The target is the ribosomal protein L7/L12 C-terminal domain-containing protein from Flavobacterium, or possibly one domain of it. The site spans helices, a loop between them and a neighbouring strand, and the binder is a 115-residue nanobody.

Target sequence: MANQIKDPIQLQVKQKEMVKIIFDGWEVGMKKIPFVKLLNERASLSLTDAKKLKDRLVDDNEIVEIKVINENLAKEILKEAQKLKVKGKILFD

Starting nanobody: QLQLVESGGGLVQAGGSMRLSCAASRNISSDSVGWHRQAPGKQRELVAKISPVVIIYADSVKGRFTISRDNTKNTVYLQMNSLKVEDTAVYYCAATPKSGDKEYWGQGTQVTVSS

Co-folded model of the target and the binder:
Amino acid sequence: MANQIKDPIQLQVKQKEMVKIIFDGWEVGMKKIPFVKLLNERASLSLTDAKKLKDRLVDDNEIVEIKVINENLAKEILKEAQKLKVKGKILFD
Amino acid sequence: QLQLVESGGGLVQAGGSMRLSCAASRNISSDSVGWHRQAPGKQRELVAKISPVVIIYADSVKGRFTISRDNTKNTVYLQMNSLKVEDTAVYYCAATPKSGDKEYWGQGTQVTVSS
């Protein structure tokens, strides 16, 4: 019974509609500049933030998560990233 | 022009919670808005960012901090739970229009986490 109704309607809407993309690697030949542009254009991140996210993935070998407002957009972003040789998956749970 | 005013900072014990607010002088529903922090002697770092379509967190705050936006109040929030002494910093709100031609910053609000 912990967390009995804090904001049940808002929580349900946000959680049901947001989808996580996990970027967990890259392959030799990854197109770095196009990946930054993809994040800028499709994820609406500033170029500075998109570049920092790319650096975390590539230079620091971090697993990078982004939460996306809906599944269709998440699928589109992931598909384009994979064409650029970025590894990743969508988490449904 | 865009003016940002942070509020909600202060002193809190480790393990506690605090909510920061960033009030904007205009509608920011299309902007990329986020929180950065700077501890003494360290470089400013991104904490959380919200765009119209995505949310990003720094690894050090995942699971503990939540960013959200209320477009009817032109305000972005940072809910900080399970606070640690390492979270002590000045927290700055920053916003960038999607075109990315200028980044706007607030004056910052001090957050101090004591043991």

All structures and binding effects here are computed rather than measured, so they may be mistaken.

Do S32F and K49L together help or hurt? They hurt predicted binding badly. In the starting binder, S32 in CDR1 grazes target S44, S46 and D49, while K49 in CDR2 forms a salt bridge with target D49. Leucine cannot keep that bridge, and phenylalanine adds bulk, but the variant has no reliable pose to show which matters.

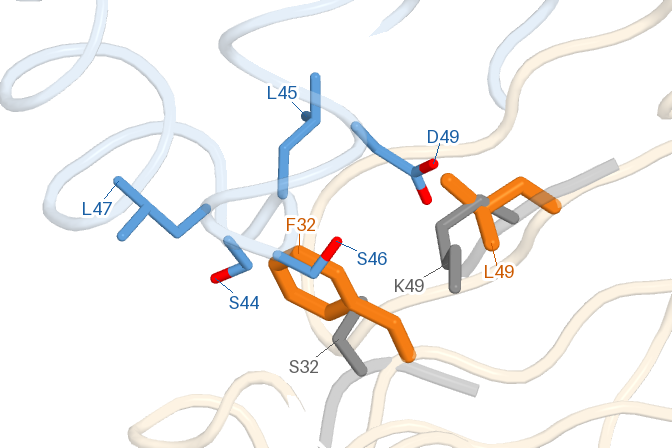
S32F and K49L near target S44, S46 and D49, with old side chains gray, new ones orange and target residues blue. These views use one predicted model apiece and draw its polar contacts as dashes; some don't hold up in repeat predictions, and the text doesn't count them.

How does the variant with K49N and S51T compare with the best design so far? It is predicted to outperform it by a wide margin, and both edits are kept. Binder N49 trades the salt bridge for a hydrogen bond to target D49. Binder T51 retains serine's hydrogen bond to the target's A43 backbone and its packing against S44, and also reaches L45. The extra methyl group may improve the fit, though either edit could drive the gain.

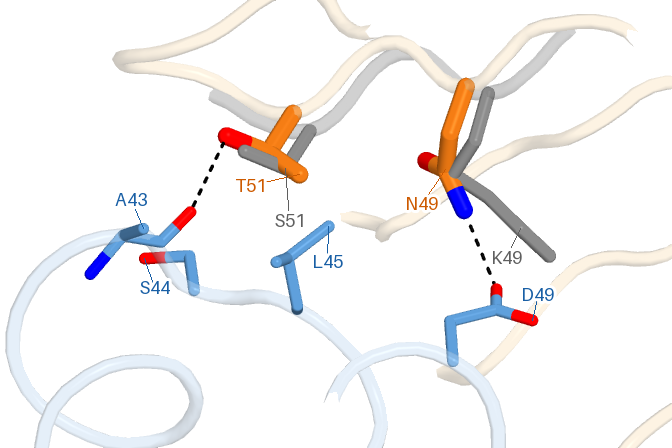
K49N and S51T beside target A43, S44, L45 and D49.

Which direction does binding move with S32T and I56L? Downward, in the prediction, so both are dropped. Binder T32 gains a hydrogen bond to the target's S44 backbone. In CDR2, I56 rests against target L45, L53 and I66, and the differently branched leucine loses I66. The pose also shifts, taking binder T96 off target S46 and bringing binder D59 near the similarly charged target E62.

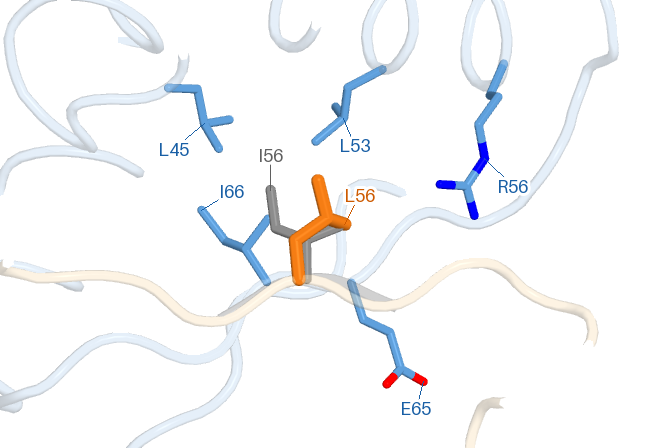
I56L among target L45, L53 and I66.

Consider V54I with I56P. Does the pair raise, lower or preserve binding? It sharply lowers predicted binding, leaving no dependable pose. Binder V54 normally nestles against target A43, L45 and V68. Isoleucine may crowd that spot, while proline may distort the stretch of CDR2 that pairs with the target's backbone.

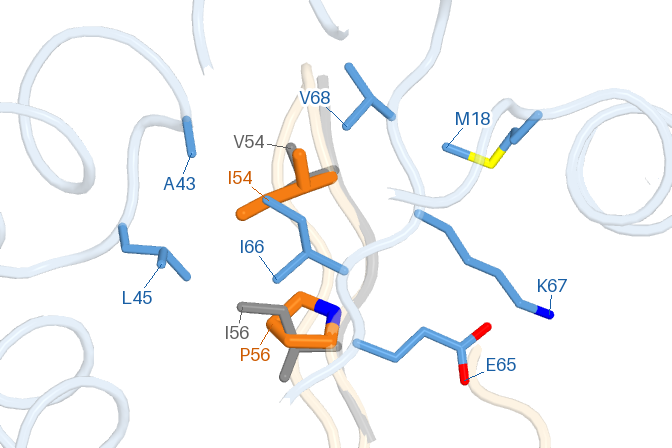
V54I and I56P laid onto the earlier pose, near target A43, L45, I66 and V68.

Could T51Y and I55M weaken the interaction? Unlikely; it is expected to stay similar, and neither is kept. Binder Y51 exchanges the hydrogen bond to target A43 for one to D49. Binder M55 keeps the backbone bond to target K67 and contact with M18, but loses Q15. As the pose shifts, binder V54 gains target I66 and binder I56 leaves target L53, among other changes that may cancel out.

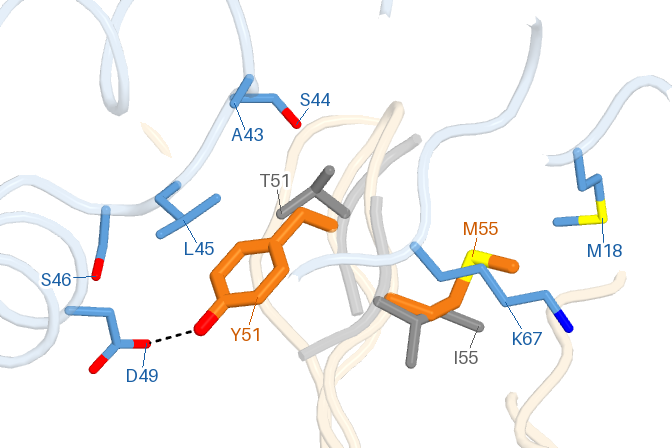
T51Y and I55M with target M18, A43, D49 and K67.

What does V53I do to affinity? It leaves predicted affinity about unchanged, so valine stays. This CDR2 residue keeps its backbone bond to target I69 and its packing against A43 and L73. Its side chain swaps target I69 for S44, apparently an even trade.

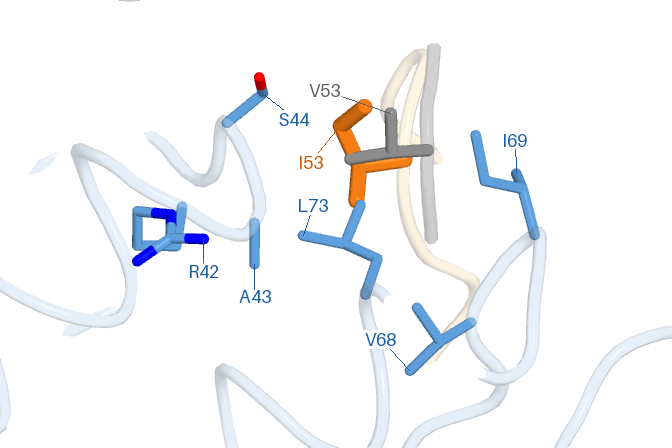
V53I beside target A43, S44, I69 and L73.

Does A58E help or hurt? Neither, by the prediction, and it is not carried forward. Binder A58 only brushes target R56. Glutamate could in principle pair with that arginine, but it makes no lasting contact with the target.

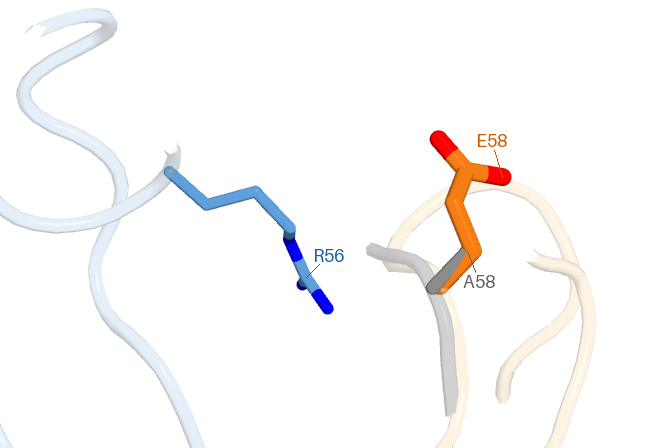
A58E and target R56.

How does the variant with V54F and T96Y compare with the best design so far? Its predicted binding falls far short. Binder V54 sits against target A43, L45 and V68, and T96 in CDR3 against target S46. Aromatic rings may be too large for either place, but this step yields no trustworthy pose and cannot separate the edits.

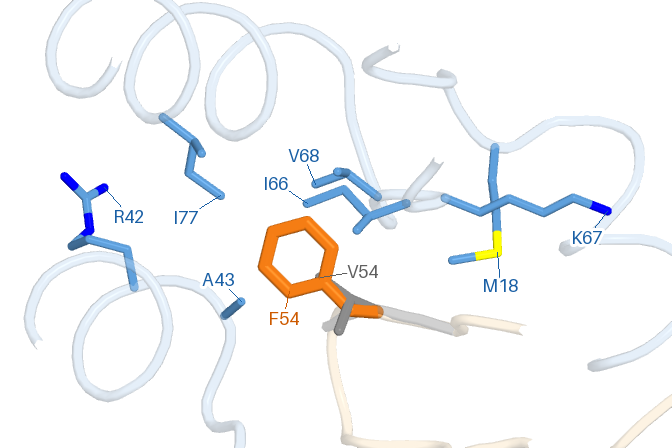
V54F laid onto the earlier pose, near target A43, I66 and V68.

Which direction does binding move with N49Y? Downward, as modelled, so asparagine stays. The tyrosine still hydrogen-bonds to target D49, and adds packing against L45 and D49 and a bond to the S46 backbone. These contacts do not explain the loss; a busier interface need not be a better one.

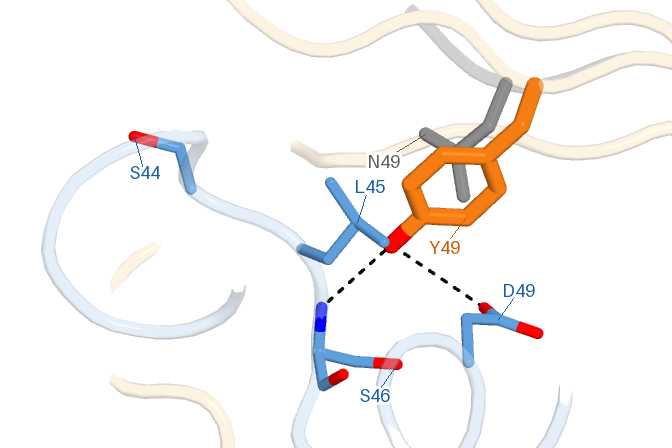
N49Y beside target L45, S46 and D49.

Consider V53L with D101N. Does the pair raise, lower or preserve binding? It raises predicted binding, and both edits are kept. Binder L53 holds valine's contacts with target A43, I69 and L73 while adding S44, a reach that isoleucine achieved only by giving up packing on I69. Binder position 101 in CDR3 has no stable target contact before or after. Leucine's wider coverage is a plausible cause, but removing a negative charge could also contribute.

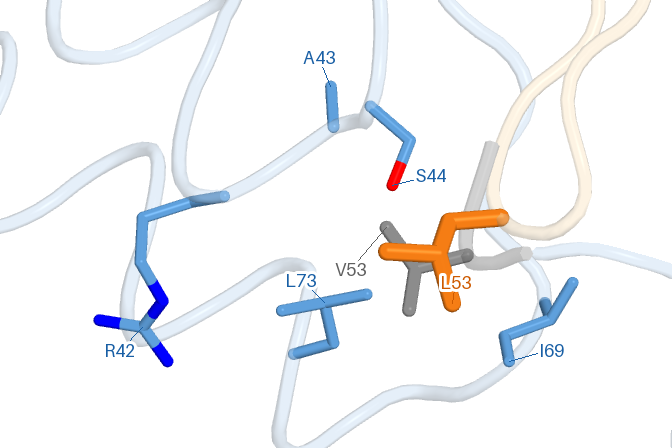
V53L with target A43, S44, I69 and L73.

Could T96S weaken the interaction? Unlikely; it is predicted to strengthen it, and the edit joins the best design so far. Threonine presses against target S46, whereas serine only skims S46 and T48. Elsewhere, binder K98 gains a backbone hydrogen bond to target N40, binder D59 is no longer close to target E62, and binder E103 stops packing against target T48. The smaller side chain may let CDR3 settle more comfortably.

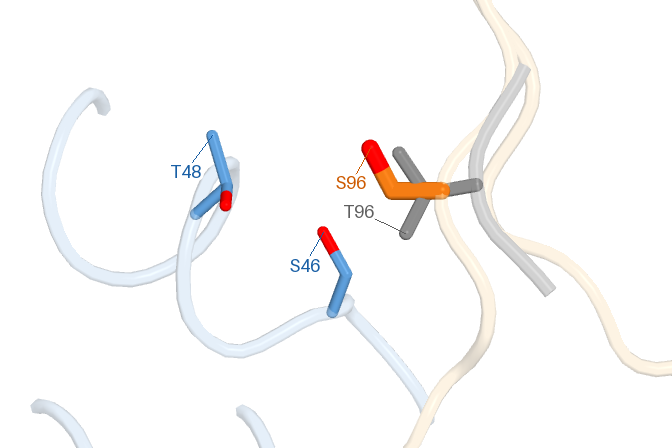
T96S beside target S46 and T48.

What do V54L and Y57F do to affinity? They lower predicted affinity greatly. Binder L54 touches the same target residues as valine, though perhaps with a poorer fit. Binder Y57 hydrogen-bonds to target Q15 and lies against K67, and phenylalanine, lacking the hydroxyl, keeps neither contact. That loss is suggestive, but either edit could be responsible.

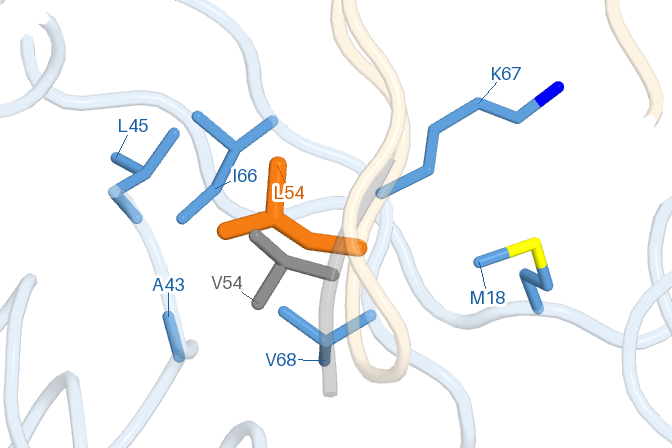
V54L among target A43, L45 and V68.

Do S29D and S96E help or hurt? They hurt severely in the prediction. Binder position 29 stays clear of steady contact, while E96 gains hydrogen bonds to target S46 and T48. However, binder E103 loses its salt bridge with target K52, and binder D59 again approaches target E62. The added bulk and negative charge may cost more than the new bonds return.

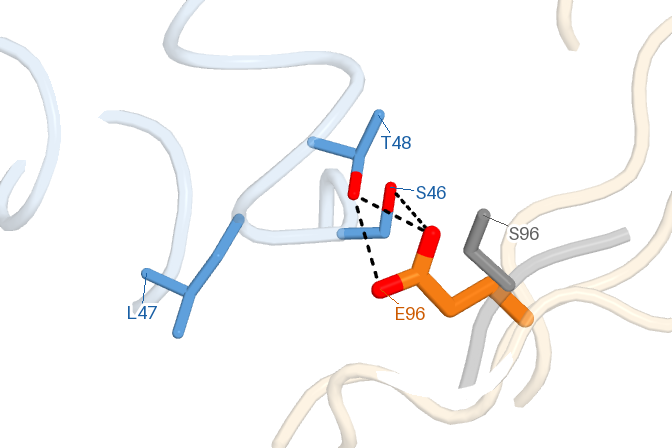
S96E near target S46, L47 and T48.

How does V54F alone compare with the best design so far? It is predicted to fall far short, with no convincing pose. Here the edit is isolated, so phenylalanine at this position is enough to do the damage. The space that valine fills against target A43, L45 and V68 probably cannot take a ring.

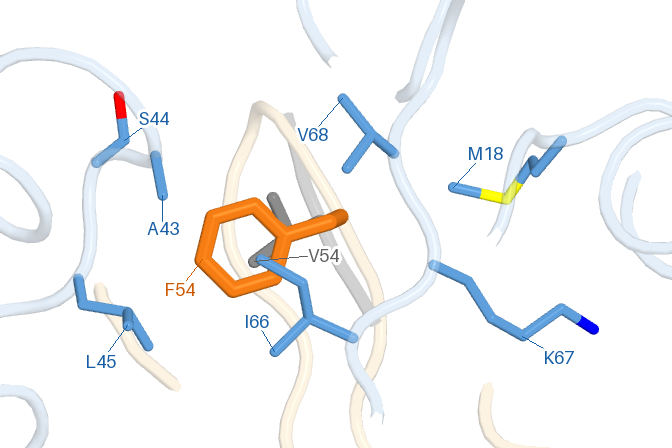
V54F laid onto the earlier pose, among target A43, L45 and V68.

Which direction does binding move with L53R and V54I? Steeply downward, as computed, and no reliable pose emerges. Arginine would put a charge where binder L53 meets the nonpolar target residues A43, I69 and L73. Isoleucine may also crowd binder position 54, but V54I is never tried alone, so its share is uncertain.

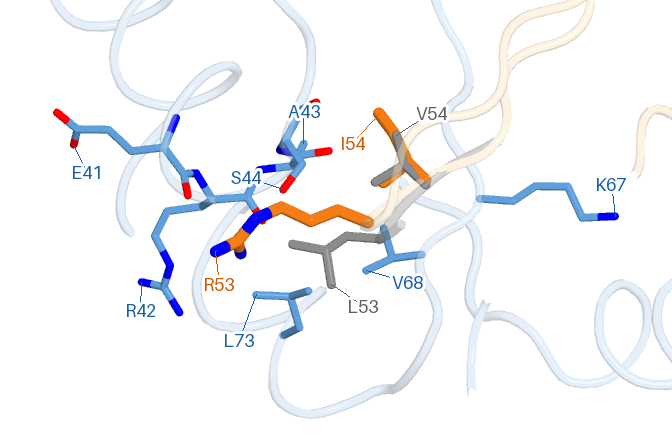
L53R and V54I laid onto the earlier pose, near target A43, V68 and L73.

Consider K98P. Does it raise, lower or preserve binding? It lowers predicted binding, so lysine stays. Binder K98 makes a backbone hydrogen bond to target N40 and leans on S44, and proline loses both. Its missing backbone NH and restricted geometry may not suit this part of CDR3.

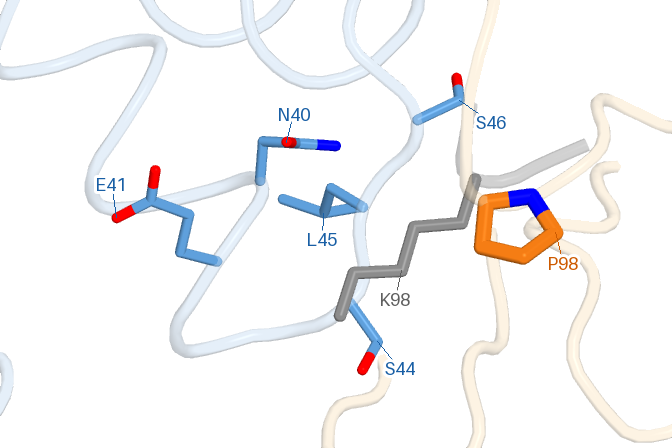
K98P near target N40 and S44.

The best design overall carries K49N, S51T, V53L, T96S and D101N. It is predicted to bind far better than the start, with a confidently modelled interface.

Final nanobody: QLQLVESGGGLVQAGGSMRLSCAASRNISSDSVGWHRQAPGKQRELVANITPLVIIYADSVKGRFTISRDNTKNTVYLQMNSLKVEDTAVYYCAASPKSGNKEYWGQGTQVTVSS

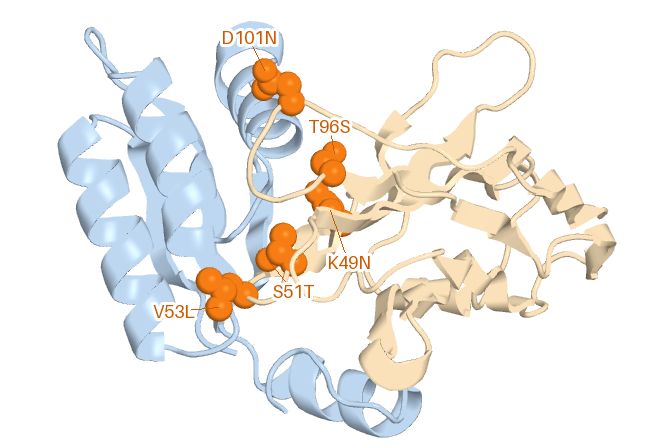
The whole final complex, with the target pale blue, the binder pale orange and side chains that differ from the start as orange spheres.

The predictions favor an interface built on CDR2, where binder L53 and I55 pair backbone to backbone with target I69 and K67. Nonpolar side chains suit this stretch of the binder, and their shape matters: leucine at 53, compact valine at 54 and isoleucine at 56, with 55 seemingly more tolerant.

Around that core, they favor modest polar residues on the binder: asparagine over tyrosine at 49, threonine at 51 and serine at 96. In the final model, binder S32 supplies the hydrogen bond to target D49, binder Y57 bonds to target Q15, and binder K98 to target N40. Binder K62 and E103 form salt bridges with target E65 and K52, respectively.

The clearest things to avoid on the binder are phenylalanine at 54 and proline at 98. Paired edits also cast doubt on other enlargements at 54, arginine at 53, proline at 56, losing the hydroxyl at 57, and bulky or acidic residues at 96.